Design review of a minibinder against peptidyl-tRNA hydrolase

The target is peptidyl-tRNA hydrolase, an enzyme that frees tRNA from unfinished peptides. All structures and outcomes here are computed predictions, and none has been tested experimentally.

Target sequence: MNHLTSDAAEEAANSQKDAADLKGEKSEDVVVQYVVLRRDVIETWPLGSVVTQGCHASVSAVWANKEDPDTLQYCSPENIDSMHKVTLEVKGEAQLLNLSEKLSAGGIAHKLWIEQPENIPTCLATKPYPKSIVALFFKKLKLCK

Starting binder sequence: MSLSKKEKEAIKKELKEKLEAIRSPLGRQLYGRVAELRESGGDPEVIAALFALAEAVEDIVDEAKEAVDKLN

Computed backbone of the complex, before any changes:
């Protein structure tokens, strides 16, 4: 909740996730994948089904972009055991679709997962990206808890 | 002067659709310009400002939709 302090204290020492400290903010240079779930699905679907939506979106986003340099780095032997993800949430279908449209307009490759046979958009995941490239698109979203 | 629940819901739906019809084309133009500048190596400060403008449009539309949801 820093929209007011974006000019006040916000960019004080932490105006944004600058990569000034590698230990705790290594993520500024780290290739990450963003995954966005729907809170209404989380609240109404079995836990296993919710986890599976994230898996669908994540794997398909990686595979659809398997030759992209960021994906190759993300999946490299050096990174395969860490594969950092940021899992966020939106309220429901309208917000998820709006986010997908925003990402597409902004040139951010991602997979919007449409669960069959119900034809329901349930989740989206970006391809792997350096966090600094994509974090602006997600800064207003809440961590999925 | 009294509207039925069904009539109120229809008006809310129409108003939100009109708001979305404003948001969607503007977002496509503004975020698309962000993408173009990023791909051409544009000034990061200009990119950030344009992104902030695009977000301000979204915030205004979101706020308007919330007001619509509160109509009785």
């Amino acid at each position: 909740m820093n929209h007011l302090t974006s000019d006040a204290a916000e960019e004080a020492a932490n105006s944004q996730k600058d990569a000034a400290d590698l230990k705790g903010e290594k993520s500024e240079d780290v290739v990450v994948q963003y995954v966005v779930l729907r809170r209404d699905v989380i609240e109404t679907w079995p836990l296993g089904s919710v986890v599976t939506q994230g898996c669908h979106a994540s794997v398909s986003a990686v595979w659809a972009n398997k030759e992209d340099p960021d994906t190759l780095q993300y999946c490299s032997p050096e990174n395969i055991d860490s594969m950092h993800k940021v899992t966020l949430e939106v309220k429901g279908e309208a917000q998820l679709l709006n986010l997908s449209e925003k990402l597409s307009a902004g040139g951010i490759a991602h997979k919007l997962w449409i669960e069959q046979p119900e034809n329901i958009p349930t989740c989206l995941a970006t391809k792997p990206y350096p966090k600094s490239i994509v974090a602006l698109f997600f800064k207003k979203l809440k961590l999925c808890k | 002067m009294s509207l039925s629940k069904k009539e109120k819901e229809a008006i809310k739906k129409e108003l939100k659709e009109k708001l979305e019809a404003i948001r969607s084309p503007l977002g496509r133009q503004l975020y698309g310009r962000v993408a173009e500048l990023r791909e051409s190596g544009g000034d990061p400060e200009v990119i950030a400002a344009l992104f902030a403008l695009a977000e301000a449009v979204e915030d205004i539309v979101d706020e308007a939709k919330e007001a619509v949801d509160k109509l009785n």

The site on the target comprises a helical stretch carrying N98, E101, K102, A105 and G106, a hydrophobic helical patch of I133, L136 and F137, and the loop residues G107, I108, K139 and K140.

The 72-residue binder starts with two helices against this site. On helix 1, S24 and R28 engage target E101, Y31 lies against target K102 and A105, and G32 and R38 hydrogen-bond to the target backbone. On helix 2, F51 covers target L136 and F137, while E55, E58 and D59 pair with target lysines. Each mutant is made from and compared with the working design, the best sequence up to that point.

A35L leaves the modelled interaction about as strong as before and is not kept. On helix 1, alanine touches target G106, and leucine reaches G107 as well. There seems to be room for a larger side chain, but the added contact brings no clear benefit.

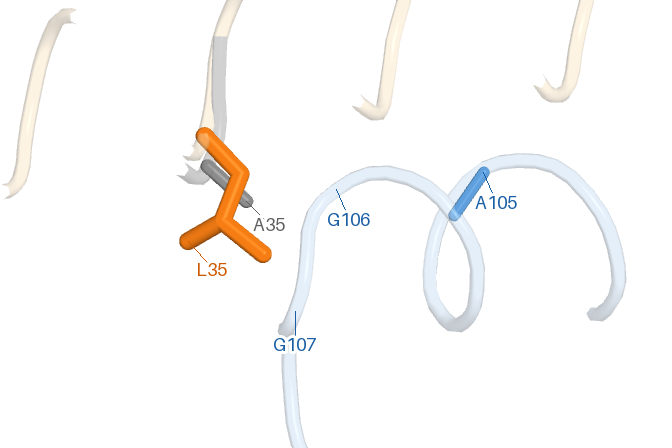
A35L beside target A105, G106 and G107, with the old side chain in gray, the new one in orange and target residues in blue. Dashes in these pictures mark polar contacts in a single prediction; only those that persist from model to model count as bonds in the text.

E58Q makes the modelled interaction stronger and enters the working design. This helix 2 residue gives up its salt bridge to target K102 but still rests against it, and the new amide hydrogen-bonds to target N98. Binder Y31 loses its hydrogen bond to target K102 and reaches F137, while binder E55 gains a salt bridge to target K140. The new contacts apparently outweigh the losses.

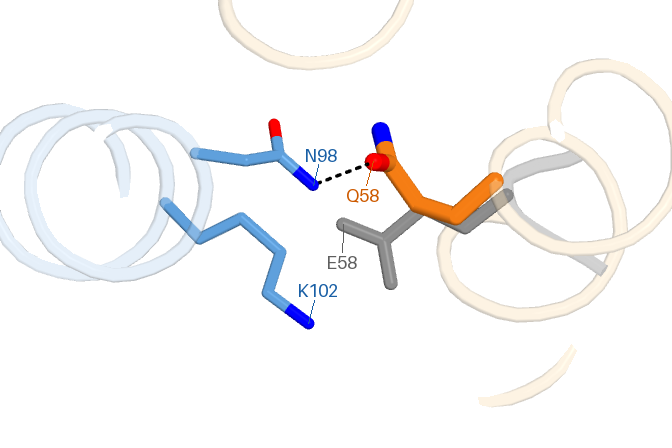
E58Q with target N98 and K102.

With S24Q, R28Y and R38E, the mutant is expected to be a much weaker binder and is dropped. Helix 1 loses both the S24 hydrogen bond and the R28 salt bridge to target E101, and E38 lacks even the light contacts of the arginine. Y28 hydrogen-bonds to target N98 and lies along E101 and K102, which seems too little to compensate.

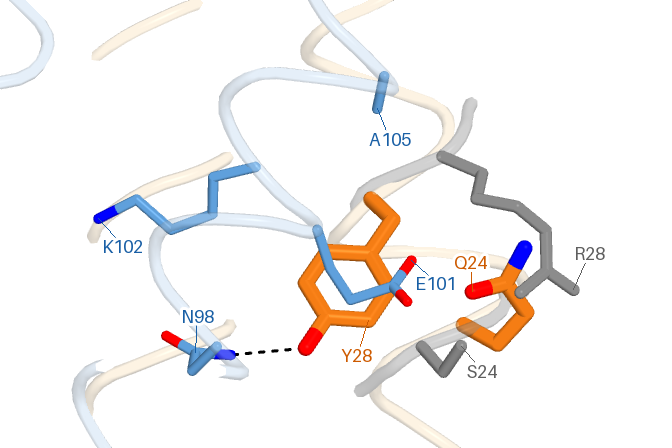
R28Y and S24Q with target N98, E101, K102 and A105.

G27P, F51Y and D59P together make the modelled interaction much weaker and are discarded. Beforehand, G27 grazes target A105, F51 covers target L136 and F137, and D59 pairs with target K140. The mutant cannot be placed reliably. A proline in each helix plausibly disrupts the backbone, and the tyrosine's effect cannot be separated out.

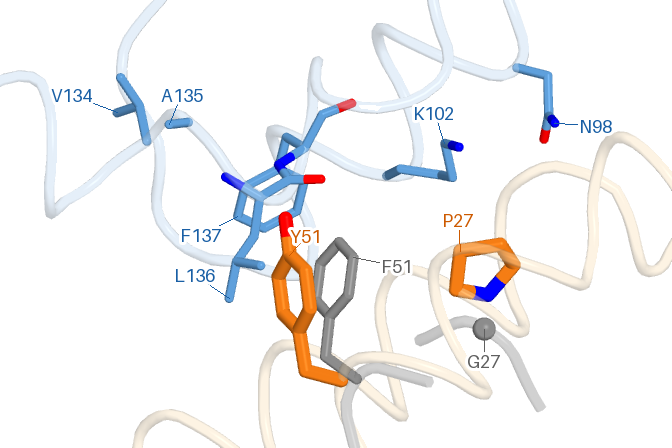
F51Y and G27P laid onto the earlier pose, near target N98, K102, L136 and F137.

Combining R28T, A52L and E55D greatly weakens the modelled interaction, so the working design stands. T28 loses the salt bridge to target E101, and the shorter D55 keeps its bridge to target K102 but loses K140. Position 52 makes no lasting contact either way. Binder Q58 also lets go of target N98 and K102, so a thinner polar network may be the cause.

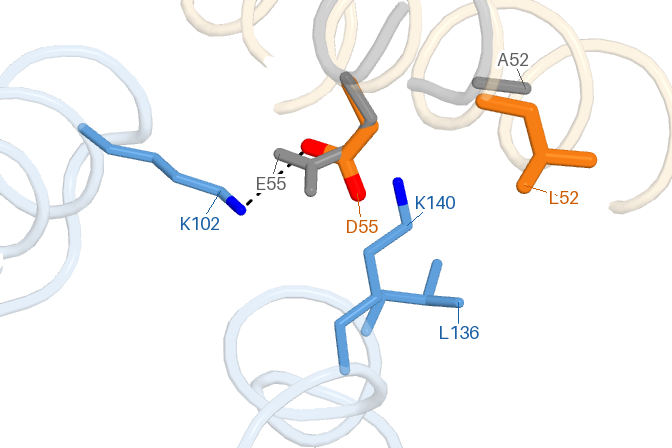
E55D and A52L with target K102, L136 and K140.

The P25A mutant is expected to be a stronger binder and becomes the working design. Neither residue holds a contact with the target, and binder R28 loses its salt bridge to target E101, so the contacts do not explain the gain. Alanine may simply suit helix 1 better than proline.

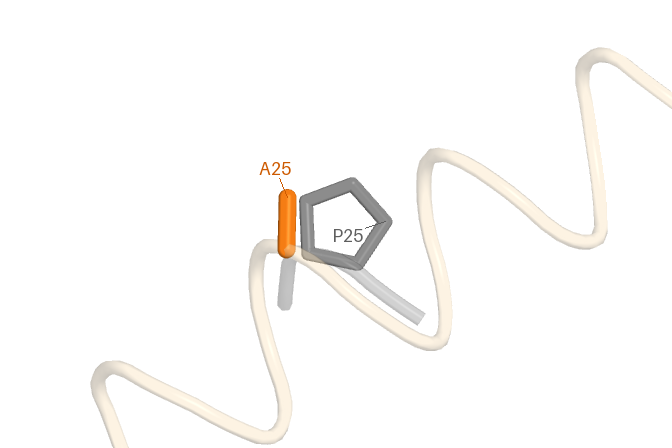
P25A, with no target residue near enough to draw.

Under S24V, R38V and E55R, the modelled interaction gets much weaker, and the set is left behind. No dependable binding arrangement emerges. Valine cannot reproduce the S24 hydrogen bond to target E101 and may fall short of target I133, which R38 touches. Arginine at 55 puts a positive charge where glutamate pairs with target K102 and K140, a likely source of repulsion.

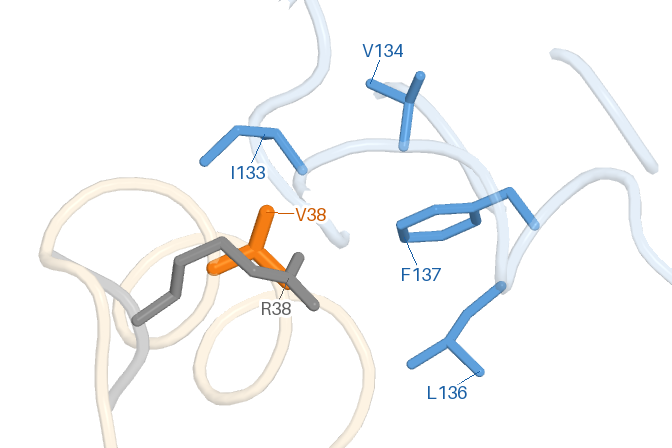
R38V laid onto the earlier pose, with target I133, V134, L136 and F137.

L26A, A54G and Q58E strengthen the modelled interaction, and all three are carried forward. Positions 26 and 54 have no persistent target contact before or after. Position 58 returns to glutamate, trading its hydrogen bond to target N98 for the salt bridge to K102. Since the opposite change helped on its own, the gain may come from the other mutations or from the altered setting they give E58.

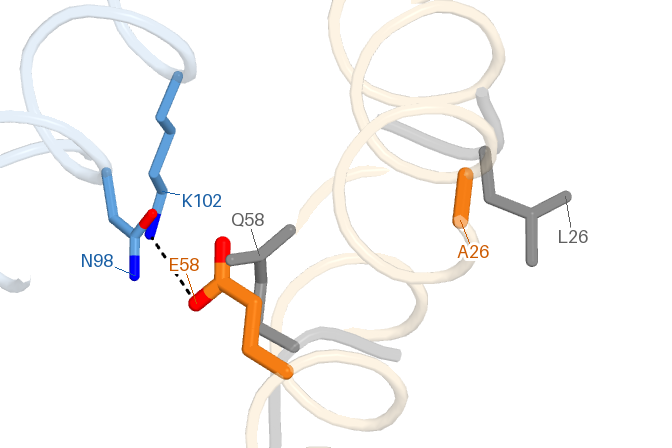
Q58E and L26A with target N98 and K102.

A mutant carrying E20V, Y31F and A35V is expected to be a much weaker binder and is set aside. V20 loses a faint contact with target N98. F31 stays on target K102 but exchanges A105 for F137, and V35 moves from target G106 to F137. The backbone hydrogen bond between binder G32 and target A105 disappears, suggesting that helix 1 sits less snugly.

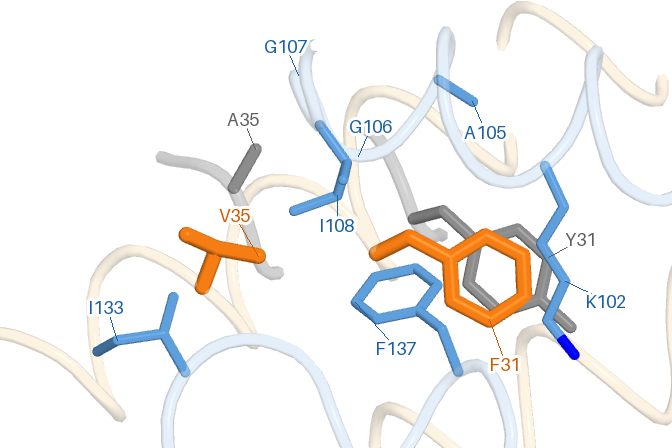
Y31F and A35V with target K102, A105, G106 and F137.

E20Q, A35Q and F51M give a stronger modelled interaction and join the working design. Q20 hydrogen-bonds to target N98, which glutamate only brushes, and removes a negative charge that starts out near target E101. Q35 extends from target G106 to G107, and M51 keeps target L136 and F137 while leaving K102. The amides plausibly suit these polar surroundings, though this mutant cannot apportion the credit.

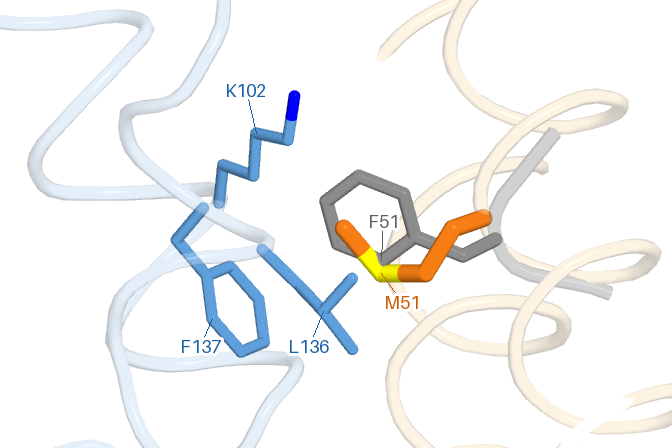
F51M with target K102, L136 and F137.

R23S alone makes the modelled interaction much weaker, so arginine stays. In the working design, R23 on helix 1 lies against target N98, whereas serine finds no stable partner. The long side chain appears to supply important reach.

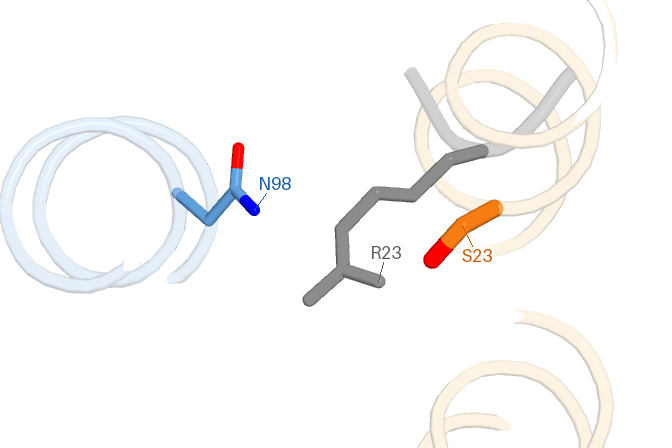
R23S with target N98.

The reversion M51F produces no appreciable change in the modelled interaction, and methionine is retained. Both side chains cover target L136 and F137, and phenylalanine also touches K102. Either seems adequate for this hydrophobic patch, which suggests that the earlier gain owes more to Q20, Q35 or both.

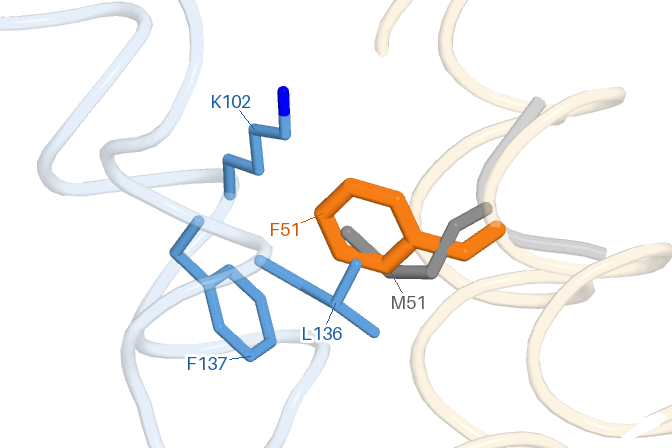
M51F with target K102, L136 and F137.

With R23H, E55L and E58G, the modelled interaction becomes far weaker, and none is kept. The mutant has no well-defined position on the target. It lacks the arginine that meets target N98 and both carboxylates that pair with target K102, and glycine may also loosen helix 2.

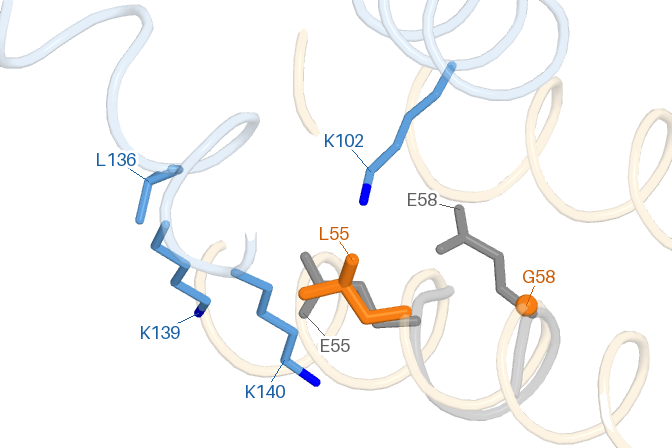
E55L and E58G laid onto the earlier pose, with target K102, L136, K139 and K140.

The R23N mutant is expected to be a weaker binder and is not adopted. Asparagine hydrogen-bonds to target Q95 in place of arginine's packing against N98. That substitute contact may be why it costs less than serine.

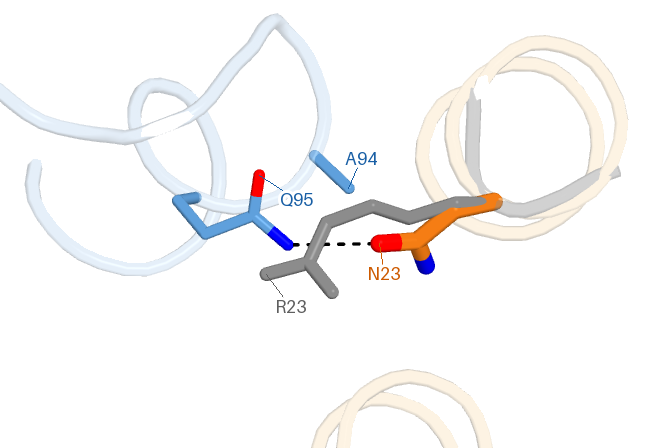
R23N with target A94 and Q95, the old binder laid onto the new pose.

Q20N, R23T and Y31F sharply weaken the modelled interaction and are dropped. The binder adopts a different pose, in which these residues leave target N98, K102 and A105. N20 now meets target E43 and T44, T23 meets target D40, and F31 lies on target E93, L97 and P121. The move probably reflects a lost hold on the original site.

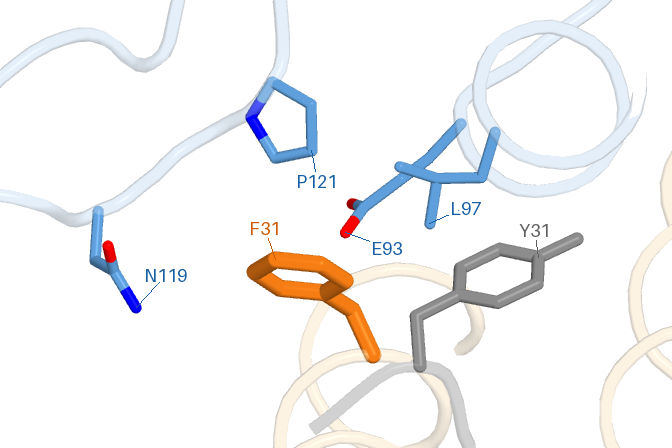
Y31F with target E93, L97, N119 and P121, the old binder laid onto the new pose.

Together, Q20E, Q35R and E55D are expected to make a much weaker binder, leaving the working design unchanged. The binder shifts, with position 20 moving from target N98 to Q95 and position 35 from target G106 and G107 to S104 and A105. D55 still pairs with target K102 but no longer touches K140. The hydrogen bonds from binder S24, G32 and R38 to target E101, A105 and G106, respectively, are lost, and new contacts around target A105 apparently cannot replace them.

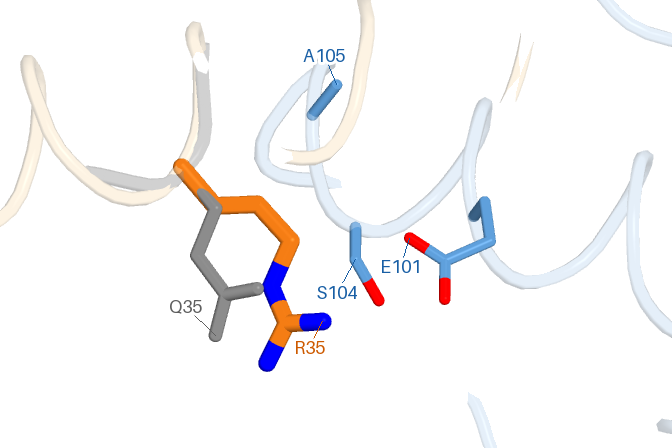
Q35R with target E101, S104 and A105, the old binder laid onto the new pose.

R28G, Y31I and E58N leave the modelled interaction far weaker and are not taken up. The mutant's placement is uncertain. R28 only skims target A105 at this stage, so likelier causes are the loss of the Y31 ring from target K102 and A105, the loss of the E58 salt bridge to target K102, or glycine destabilizing helix 1.

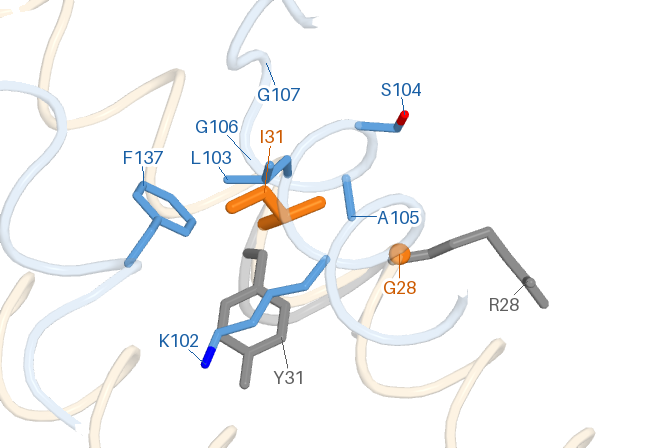
Y31I and R28G laid onto the earlier pose, near target K102, A105, G106 and F137.

With Y31D alone, the design is expected to be a much weaker binder, and tyrosine remains. No trustworthy pose is found. The ring normally lies across target K102 and A105, and a short, charged aspartate probably cannot replace that packing, even with a lysine nearby.

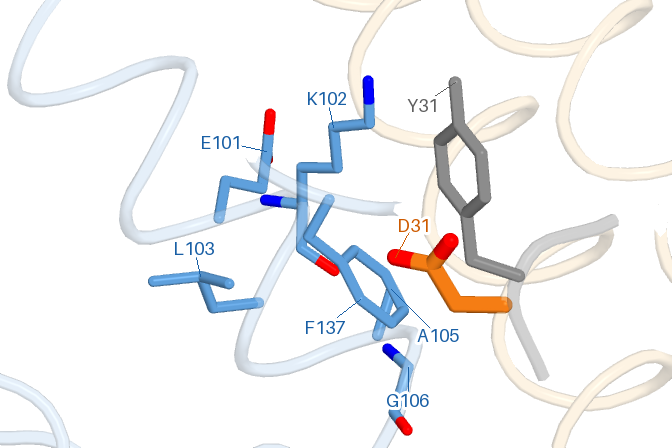
Y31D laid onto the earlier pose, near target E101, K102, A105 and F137.

M51W weakens the modelled interaction and is not kept. Tryptophan retains target L136 and F137 and adds K102, but the binder shifts and its R38 loses the hydrogen bond to the target G106 backbone. Phenylalanine touches the same residues without penalty, so the larger ring's bulk is the likely problem.

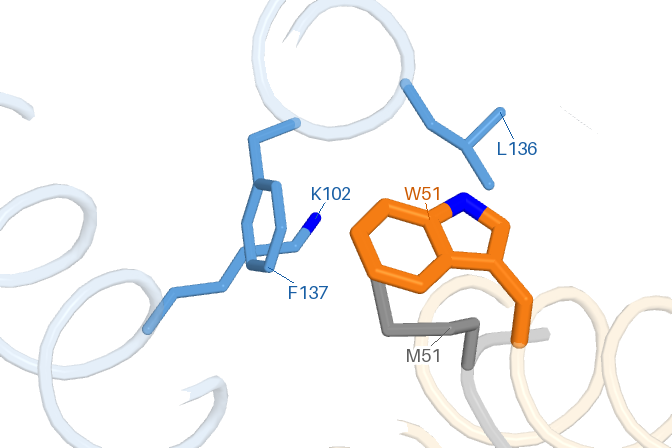
M51W with target K102, L136 and F137.

The best design overall carries E20Q, P25A, L26A, A35Q, F51M and A54G, with position 58 back at glutamate. It is expected to be a much stronger binder than the starting design, and its interface is predicted with confidence.

Final binder sequence: MSLSKKEKEAIKKELKEKLQAIRSAAGRQLYGRVQELRESGGDPEVIAALMALGEAVEDIVDEAKEAVDKLN

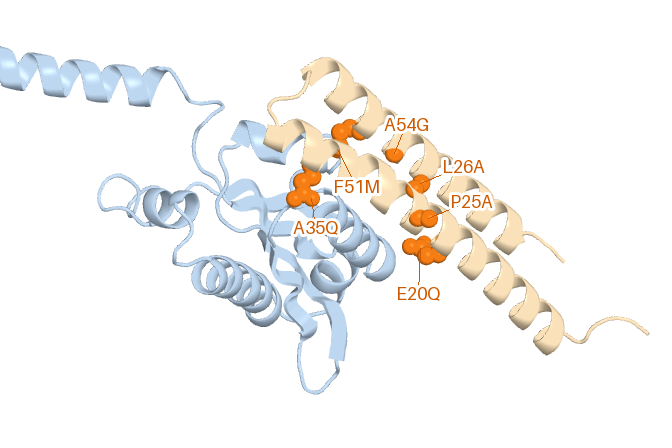
The final complex, with the target in pale blue, the binder in pale orange and side chains that differ from the start as orange spheres.

The predictions favor a binder whose first helix runs closely along the target from N98 to G107. The clearest preferences, each supported by single mutations, are a long arginine at binder position 23 against target N98 and a tyrosine at binder position 31 across target K102 and A105. Phenylalanine at 31 appears only in combinations predicted to be much weaker, so the hydroxyl's role is unresolved. Glutamines at 20 and 35 and a serine at 24 facing target E101 are favored on the evidence of combined mutations. The preferred pose also keeps the hydrogen bonds from binder G32 and R38 to the target backbone.

On helix 2, the predictions favor methionine or phenylalanine at 51 over target L136 and F137, and glutamate at 55 within reach of target K102 and K140. Binder position 58 can be glutamate or glutamine beside target K102, depending on context. Outside the contact surface, alanine is preferred to proline at 25. The changes to avoid are short side chains at 23, aspartate at 31 and tryptophan at 51 and, less certainly because they occur only in combinations, new prolines in the helices and the shortening, removal or reversal of the acidic side chain at 55.